# Editing a minibinder against a putative Se/S carrier domain

The target is the putative Se/S carrier protein-like domain-containing protein from Chloroflexota.

Target sequence: MAKTFSVLLFHTSSHAIRAEKLLEEKGTACKLIPVPRHLSSDCGVCVRVRRQDRDKAEKLLEGAGVEVVEVHDL

Starting binder sequence: SEFEKLKKEFFKKLSKIVKDVPEEVKEKFYKYVIEPFLKNLKYNLEKGKLSIEEVKENMKIMLEKAKDIIEEIINQ

Predicted complex (target, then binder):
């Protein structure tokens, strides 16, 4: 079965907030959500994107200097 | 401190936004989202990695996103 979403984890809430804003500005559908309960993170929020947008989102964030710590397909 | 002053203002605004949220959901939101969020902001402000203006902007955005995040908690 295909996974629907991916979550991107960040070191800090500021990174997550900046990432969500950047992806929205670039037209990539995303949402700032609480970190899923089965995952561990240094901050309480992460960015959810469609699974099909995962690689594009990572490249956009890397190009903007926003480090993604972990990626998890849901 | 300036951070504690901003934190008080943040909670005042947040309390209005979440006034009708069930207490159990509100407790999860505070524990898993808001407490780590404020801890991260304070730490990075103290380390010089964020300015006070950036702290204010992050707080503003969190207030704007609060209901959407709470909805995600409810829908788990």
């Amino acid at each position: 079965m295909a996974k629907t979403f991916s979550v991107l984890l960040f070191h800090t809430s500021s990174h997550a907030i900046r990432a969500e804003k950047l992806l929205e500005e670039k037209g990539t559908a995303c949402k700032l959500i609480p970190v899923p309960r089965h995952l561990s993170s240094d901050c309480g929020v992460c960015v959810r994107v469609r699974r099909q947008d995962r690689d594009k989102a990572e490249k956009l964030l890397e190009g903007a200097g926003v480090e993604v710590v972990e990626v998890h397909d849901l | 401190s300036e951070f504690e002053k901003l934190k008080k203002e943040f909670f005042k605004k947040l309390s209005k936004i979440v006034k009708d949220v069930p207490e159990e959901v509100k407790e999860k939101f505070y524990k898993y989202v808001i407490e780590p969020f404020l801890k991260n902001l304070k730490y990075n402000l103290e380390k010089g990695k964020l300015s006070i203006e950036e702290v204010k902007e992050n707080m503003k955005i969190m207030l704007e996103k609060a209901k959407d995040i709470i909805e995600e908690i409810i829908n788990q």

All structures and binding outcomes here are computational predictions, and none comes from a laboratory measurement.

## Around the target's Ser14 and Ile17

Problem 1. Each round edits the parent, the best binder so far, which at first is the starting design. What does Leu50Lys do in a binder loop?

Solution. It is predicted to diminish binding sharply, so the parent stays. Leucine only grazes the target's Ser14, whereas lysine packs against it and forms a hydrogen bond. Elsewhere, binder Asp68 loses contact with target Lys31. These small shifts do not explain so large a loss.

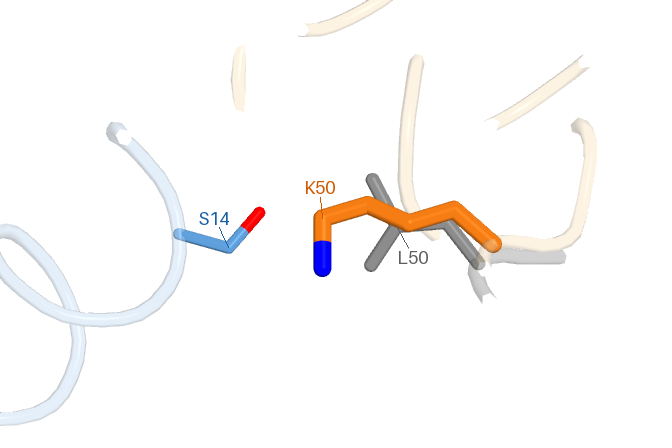
Leu50Lys beside Ser14, with the old side chain in gray, the new one in orange and target residues in blue. The close-ups each come from a single predicted structure, whose polar contacts are dashed; the discussion ignores those that don't recur across predictions.

Problem 2. How does Asn58Tyr + Ile61Thr, in the binder's third helix, compare?

Solution. Predicted affinity rises, and this becomes the parent. Tyr58 gives up asparagine's hydrogen bond to target Ser14 but keeps the packing on Ser14 and Ile17, and reaches Arg18. Thr61 still rests on target Ile17 and adds a hydrogen bond to Lys21. Threonine's methyl and hydroxyl may suit this border between nonpolar and charged surface, though either edit could supply the gain.

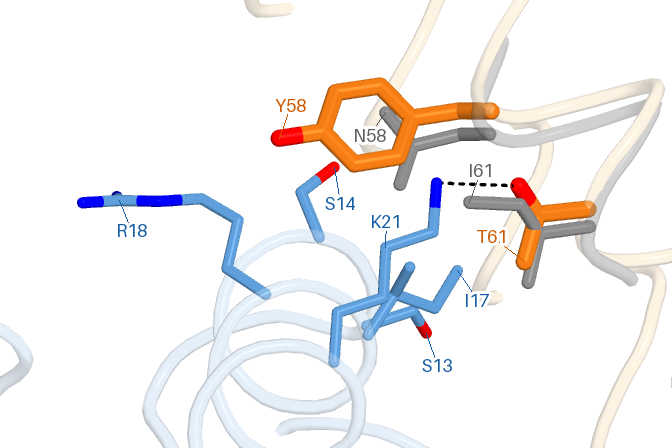
Asn58Tyr + Ile61Thr with the target's Ser14, Ile17, Arg18 and Lys21.

## The target's Pro34 and its surroundings

Problem 3. What follows from Gln76Lys at the binder's C-terminus?

Solution. The variant is expected to be a much weaker binder and is set aside. Glutamine brushes the target's Pro34, Val35 and Arg37, while lysine finds no lasting contact. Repulsion from Arg37 could contribute, since the lost contacts alone seem too light to account for the drop.

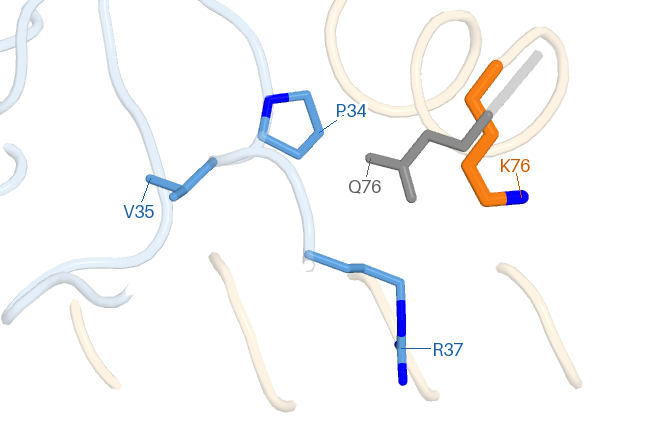
Gln76Lys near the target's Pro34, Val35 and Arg37.

Problem 4. Both edits in Lys65His + Glu72Leu replace charged residues on the third helix. What happens?

Solution. Predicted affinity falls steeply, and no reliable bound arrangement emerges. In the parent, Lys65 forms salt bridges with target Glu20 and Glu24 and lies against Leu32. Glu72 pairs with target Lys31 and Arg48 while packing on Ile33 and Pro34. Mostly neutral histidine and nonpolar leucine probably cannot sustain these charge pairs.

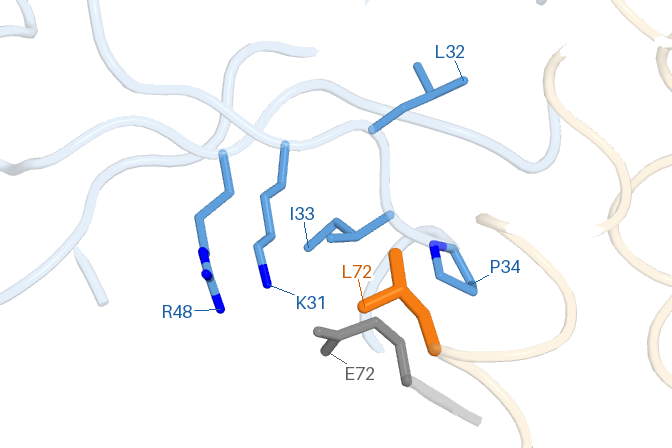
Glu72Leu with the target's Lys31, Ile33, Pro34 and Arg48.

## Along the binder's second and third helices

Problem 5. What is the effect of Val33Glu + Phe37Met on the second helix?

Solution. The pair is expected to hurt badly, leaving the binder's placement uncertain. The parent's Val33 sits against target Val45, and its Phe37 against Ser13. A carboxylate beside valine may be costly to strip of water, and flexible methionine may substitute poorly for a flat ring. The two effects cannot be separated.

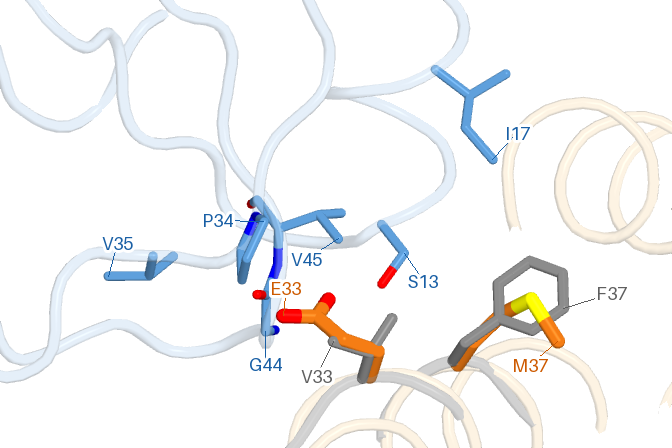
Val33Glu + Phe37Met laid onto the parent's pose, near the target's Ser13, Ile17, Pro34 and Val45.

Problem 6. How does Asn40Glu + Lys65Leu + Ile69Tyr fare across the two helices?

Solution. It is predicted to diminish binding greatly, with no dependable model of the complex. In the parent, Asn40 touches target Thr12 and Ile69 packs on Pro34. Leucine at 65 cannot form the salt bridges to target Glu20 and Glu24, and tyrosine may be too bulky at 69, but no single edit can be blamed.

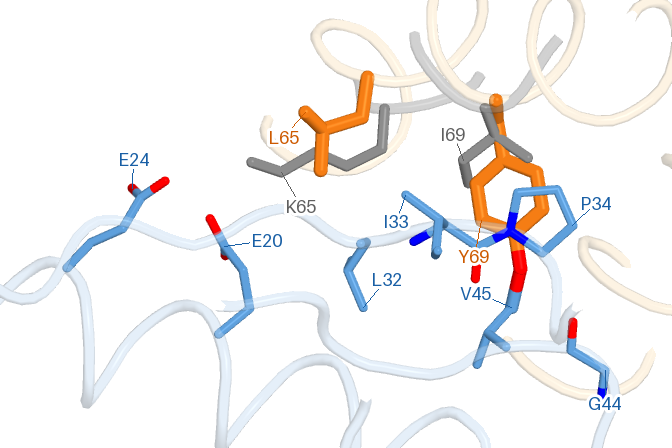
Lys65Leu + Ile69Tyr with the target's Glu20, Glu24, Leu32, Pro34 and Val45.

Problem 7. What about Phe37Tyr + Leu50Trp + Lys65Leu?

Solution. A far weaker binder is expected, again without a settled position on the target. Tyrosine adds a hydroxyl to the ring facing target Ser13, and tryptophan enlarges a loop residue that has no steady target contact in the parent. Removal of Lys65's charge, shared with rounds 4 and 6, is a plausible but unproven cause.

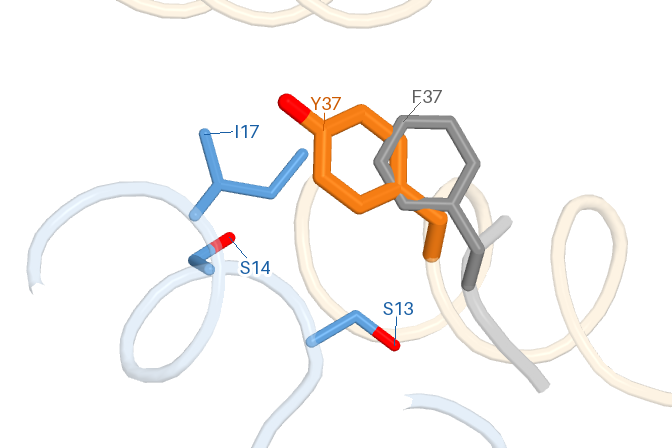
Phe37Tyr beside the target's Ser13, Ser14 and Ile17.

Problem 8. What does Phe37Lys + Asp68Gly + Glu72Ser do?

Solution. Predicted affinity falls a long way, and the binder cannot be placed with confidence. The edits remove the ring against target Ser13, Asp68's faint contact with Lys31, and the carboxylate that pairs with Lys31 and Arg48. Glycine may also loosen the third helix.

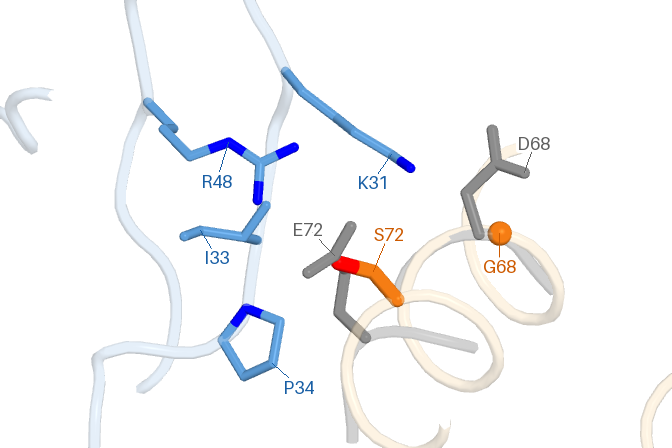
Asp68Gly + Glu72Ser laid onto the parent's pose, near the target's Lys31, Ile33, Pro34 and Arg48.

Problem 9. How does the binder respond to Leu41Met + Ile69Arg?

Solution. These edits are expected to hurt severely and yield no trustworthy bound structure. The parent's Leu41 only skims target Ser14, while Ile69 packs on Pro34. Arginine's long, charged side chain seems ill suited to that nonpolar spot, although methionine's share is unknown.

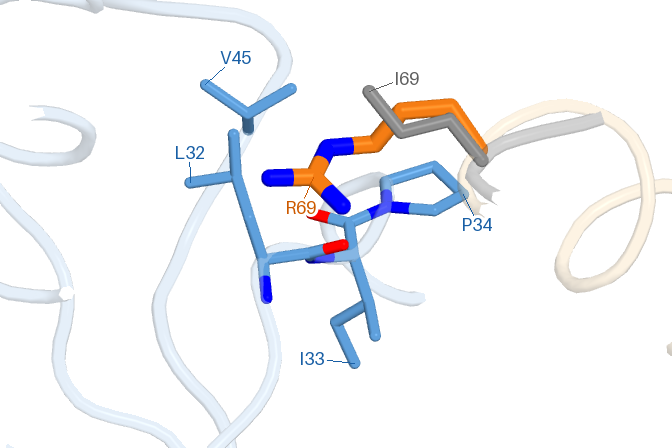
Ile69Arg laid onto the parent's pose, near the target's Leu32, Ile33, Pro34 and Val45.

Problem 10. What comes of Phe37Thr + Leu50Phe + Lys65His?

Solution. The combination is predicted to diminish binding heavily, despite several new contacts. Thr37 hydrogen-bonds to target Ser13, and Phe50 packs on Ser14. Binder Asn40 gains a hydrogen bond to the Ser14 backbone, and binder Met62 meets target Ile17. His65 stays on target Leu32 but replaces the salt bridges to Glu20 and Glu24 with packing and a hydrogen bond at Glu20. The additions perhaps cannot repay the lost charge and the lost ring at 37.

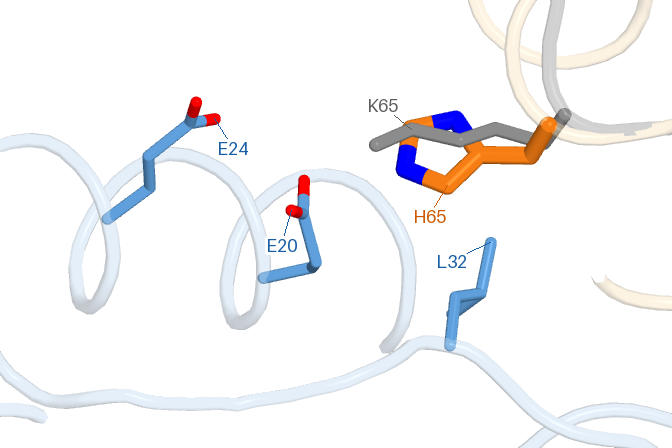
Lys65His facing the target's Glu20, Glu24 and Leu32.

Problem 11. What does Glu72Ser do alone?

Solution. Predicted affinity falls sharply, so the round 2 design remains the parent. Serine hydrogen-bonds to target Lys31 and touches Ile33, and binder Ile69 picks up Leu32. However, the salt bridges to target Lys31 and Arg48 disappear, as does this position's packing on Pro34. This isolated edit suggests that glutamate's charge and reach matter, and it could account for much of round 8's loss.

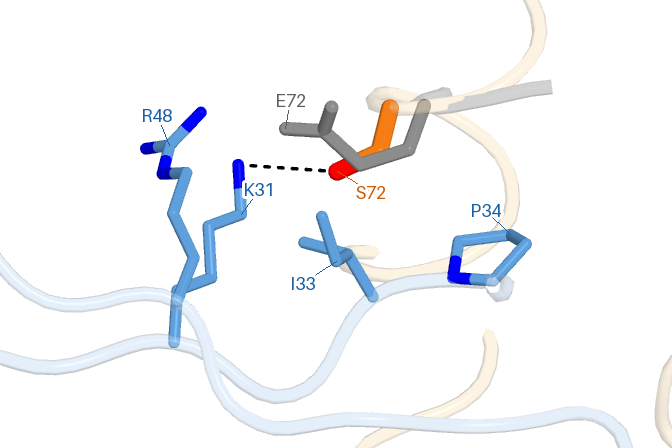
Glu72Ser with the target's Lys31, Ile33, Pro34 and Arg48.

## Near the target's Thr12 and Ser13

Problem 12. What does Asn40Glu do alone on the second helix?

Solution. It is predicted to boost binding and is carried forward into the new parent. Glutamate keeps asparagine's contact with target Thr12 and adds hydrogen bonds to both the backbone and side chain of Ser13. That serine begins a helix, where exposed backbone NH groups tend to welcome a carboxylate. Round 6's loss therefore probably comes from the accompanying edits.

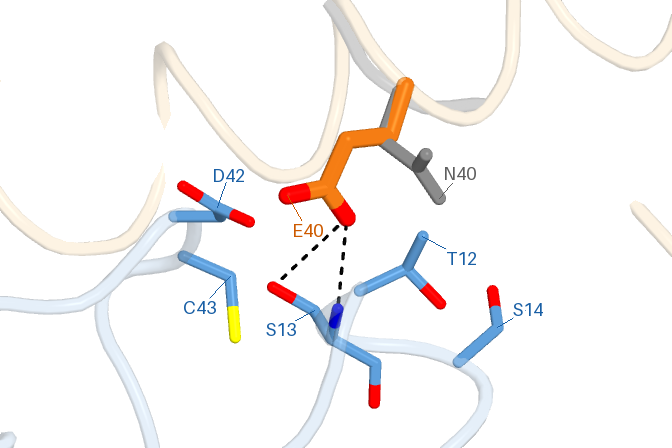
Asn40Glu beside the target's Thr12, Ser13 and Ser14.

Problem 13. Each edit in Lys28Arg + Phe37Tyr + Leu41Met is conservative. What is their joint effect?

Solution. The variant is expected to be a weaker binder and is dropped. Tyr37 packs on target Ser13 and Ile17 as phenylalanine does, and Met41 still only grazes Ser14. Unlike the lysine it replaces, Arg28 approaches target Arg37, which may repel it. Binder Gln76 gains a hydrogen bond to the target's Pro34 backbone, but Tyr58 leaves target Arg18 and Lys65 loses its bridge to Glu24. The repulsion or either lost contact could contribute.

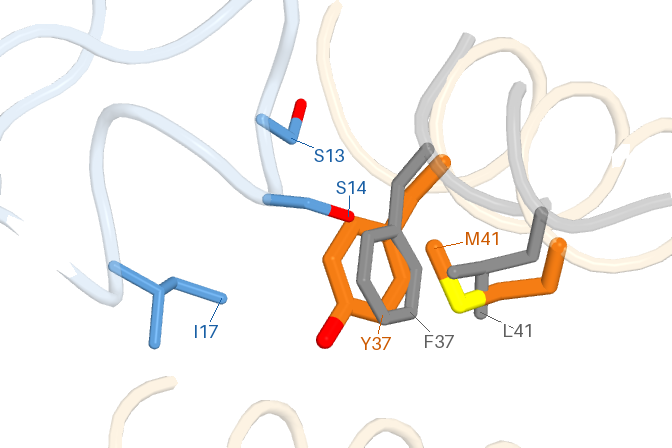
Phe37Tyr + Leu41Met near the target's Ser13, Ser14 and Ile17.

## From the target's helix to its strands

Problem 14. How does Lys65Tyr + Glu72Met compare with the parent?

Solution. Predicted affinity falls drastically, and the bound geometry is left in doubt. Both replacements are large enough to pack, but neither can form salt bridges with the target's Glu20 and Glu24 or its Lys31 and Arg48. As in round 4, bulk appears to be no substitute for matching charge.

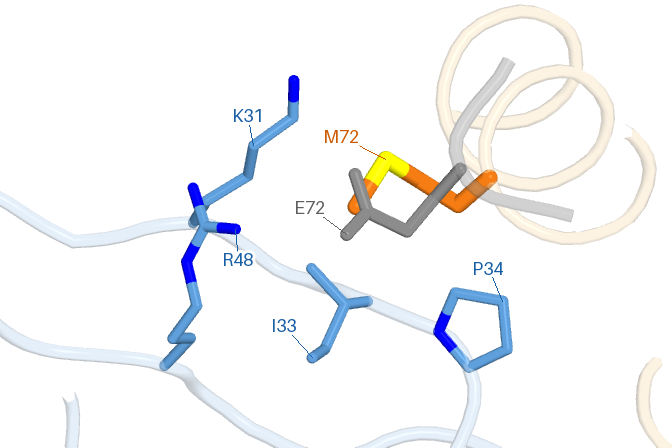
Glu72Met with the target's Lys31, Ile33, Pro34 and Arg48.

Problem 15. What does Tyr58Asn + Ile69Leu + Ile70Val do on the third helix?

Solution. The trio is expected to help and becomes the parent. Asn58 regains its hydrogen bond to target Ser14, giving up tyrosine's packing on Ile17 and Arg18. Where isoleucine touches only target Pro34, Leu69 also reaches Ile33 and Val45. Position 70 has no steady target contact before or after. Binder Tyr32 now packs on target Arg37, and binder Glu57 pairs with Lys21. Leucine branches farther from the backbone and may fit this nonpolar patch better, but its contribution is not isolated.

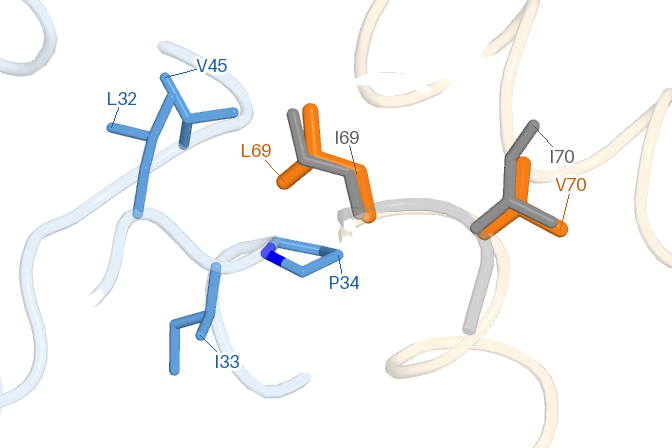
Ile69Leu + Ile70Val near the target's Leu32, Ile33, Pro34 and Val45.

Problem 16. What follows from Thr61Leu + Leu69Ile?

Solution. It is predicted to diminish binding, so the parent holds. Leu61 keeps target Ile17 but loses threonine's packing and hydrogen bond with Lys21. Ile69 touches target Leu32 and Pro34, leaving Ile33 and Val45. Binder Tyr32 loses target Arg37, while Phe37 and Glu40 gain packing on target Ile17 and Ser13, respectively. The result fits a preference for Thr61, Leu69 or both.

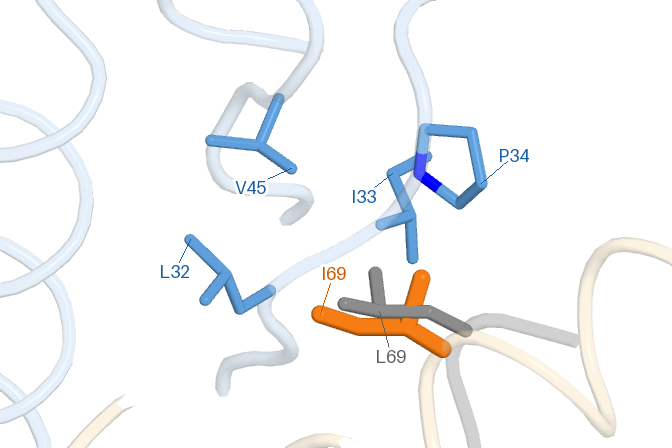
Leu69Ile with the target's Leu32, Ile33, Pro34 and Val45.

Problem 17. How does Leu50Gln + Lys65Val fare?

Solution. A weaker binder is expected, and neither edit is kept. Gln50 turns a glancing contact with target Ser14 into a hydrogen bond. Binder Glu40 also bonds to Ser14 and packs on Ser13, which Phe37 leaves. Val65 retains target Leu32 but loses the bridges to Glu20 and Glu24, a loss the extra hydrogen bonds may fail to offset.

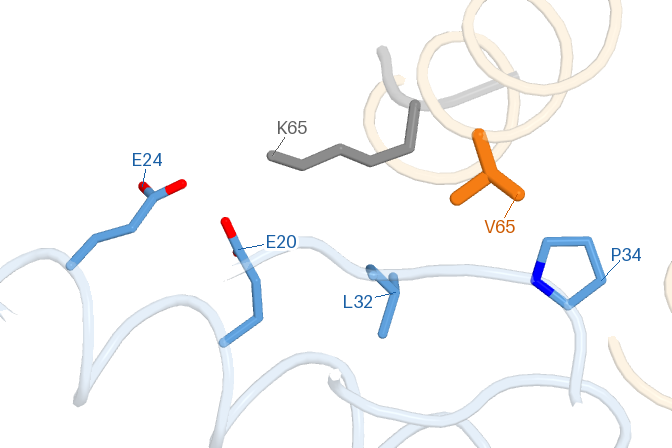
Lys65Val facing the target's Glu20, Glu24 and Leu32.

Problem 18. What is the effect of Thr61Val + Gln76Tyr?

Solution. Predicted affinity is about unchanged, and the parent stays. Valine still packs on target Ile17 but lacks the hydroxyl that bonds to Lys21, and binder Glu57 also loses its bridge to that lysine. Tyr76 packs on target Pro34, Pro36 and Arg37, which glutamine merely brushes, and hydrogen-bonds to the Pro34 backbone. A gain at one site may cancel a loss at the other.

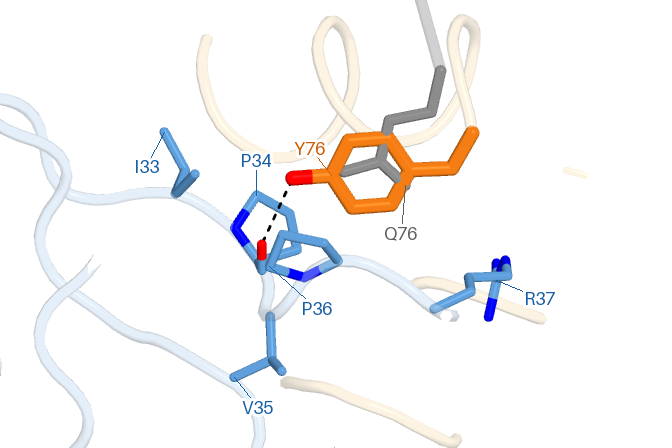
Gln76Tyr beside the target's Pro34, Pro36 and Arg37.

Problem 19. What does Val33Trp + Phe37Asn + Glu72Asp do?

Solution. It is expected to hurt greatly, with no convincing placement of the binder, and is set aside. Tryptophan may crowd target Val45, and asparagine removes the ring against Ser13. Aspartate keeps the negative charge but, being one carbon shorter, may not reach both target Lys31 and Arg48. Any of the three could contribute.

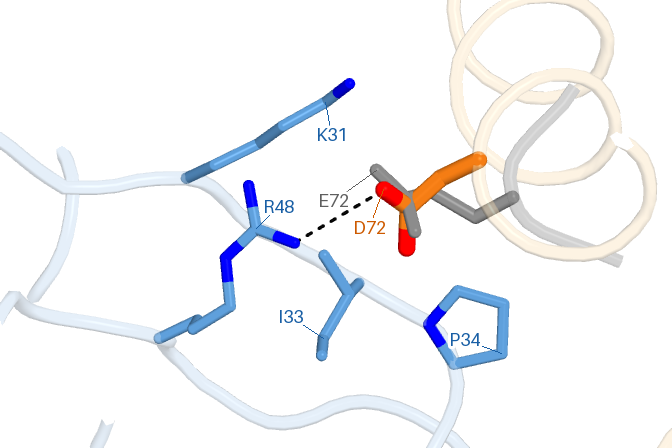
Glu72Asp with the target's Lys31, Ile33, Pro34 and Arg48.

## The whole interface

The best design comes from round 15 and is expected to be a much stronger binder than the starting design, with a confidently modelled interface. It carries Asn40Glu + Ile61Thr + Ile69Leu + Ile70Val, position 58 having returned to asparagine.

Final binder sequence: SEFEKLKKEFFKKLSKIVKDVPEEVKEKFYKYVIEPFLKELKYNLEKGKLSIEEVKENMKTMLEKAKDLVEEIINQ

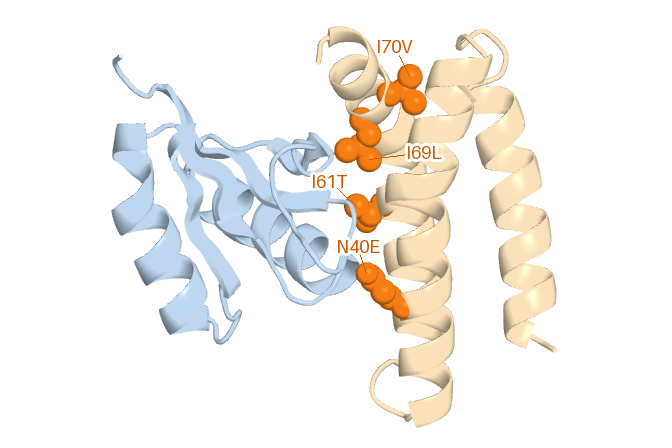
The final complex, with the target in pale blue, the binder in pale orange and side chains that differ from the start as orange spheres.

The predictions favor two charged anchors on the binder's third helix: Glu72 against target Lys31 and Arg48, and Lys65 against target Glu20 and Glu24. Every variant replacing either is predicted to bind more weakly, although only position 72 is tested alone. Between them, a medium-sized nonpolar residue such as Leu69 suits the target's Ile33, Pro34 and Val45, with binder Ile73 also covering Pro34.

Along the target's helix, the predictions favor well-placed polar groups: binder Glu40 at Ser13, Asn58 at Ser14, and Thr61 and Glu57 at Lys21. Of these, only Glu40 has its benefit isolated. Binder Val33 and Phe37 supply packing against target Val45 and Ser13, and Tyr32 rests on Arg37.

The predictions disfavor lysine at binder positions 50 and 76, and more tentatively any positive charge near target Arg37. Evidence from combined edits also cautions against charged or bulky aromatic residues at binder positions 33 and 69, replacing Phe37, and giving up the anchors' salt bridges in exchange for extra packing or hydrogen bonds.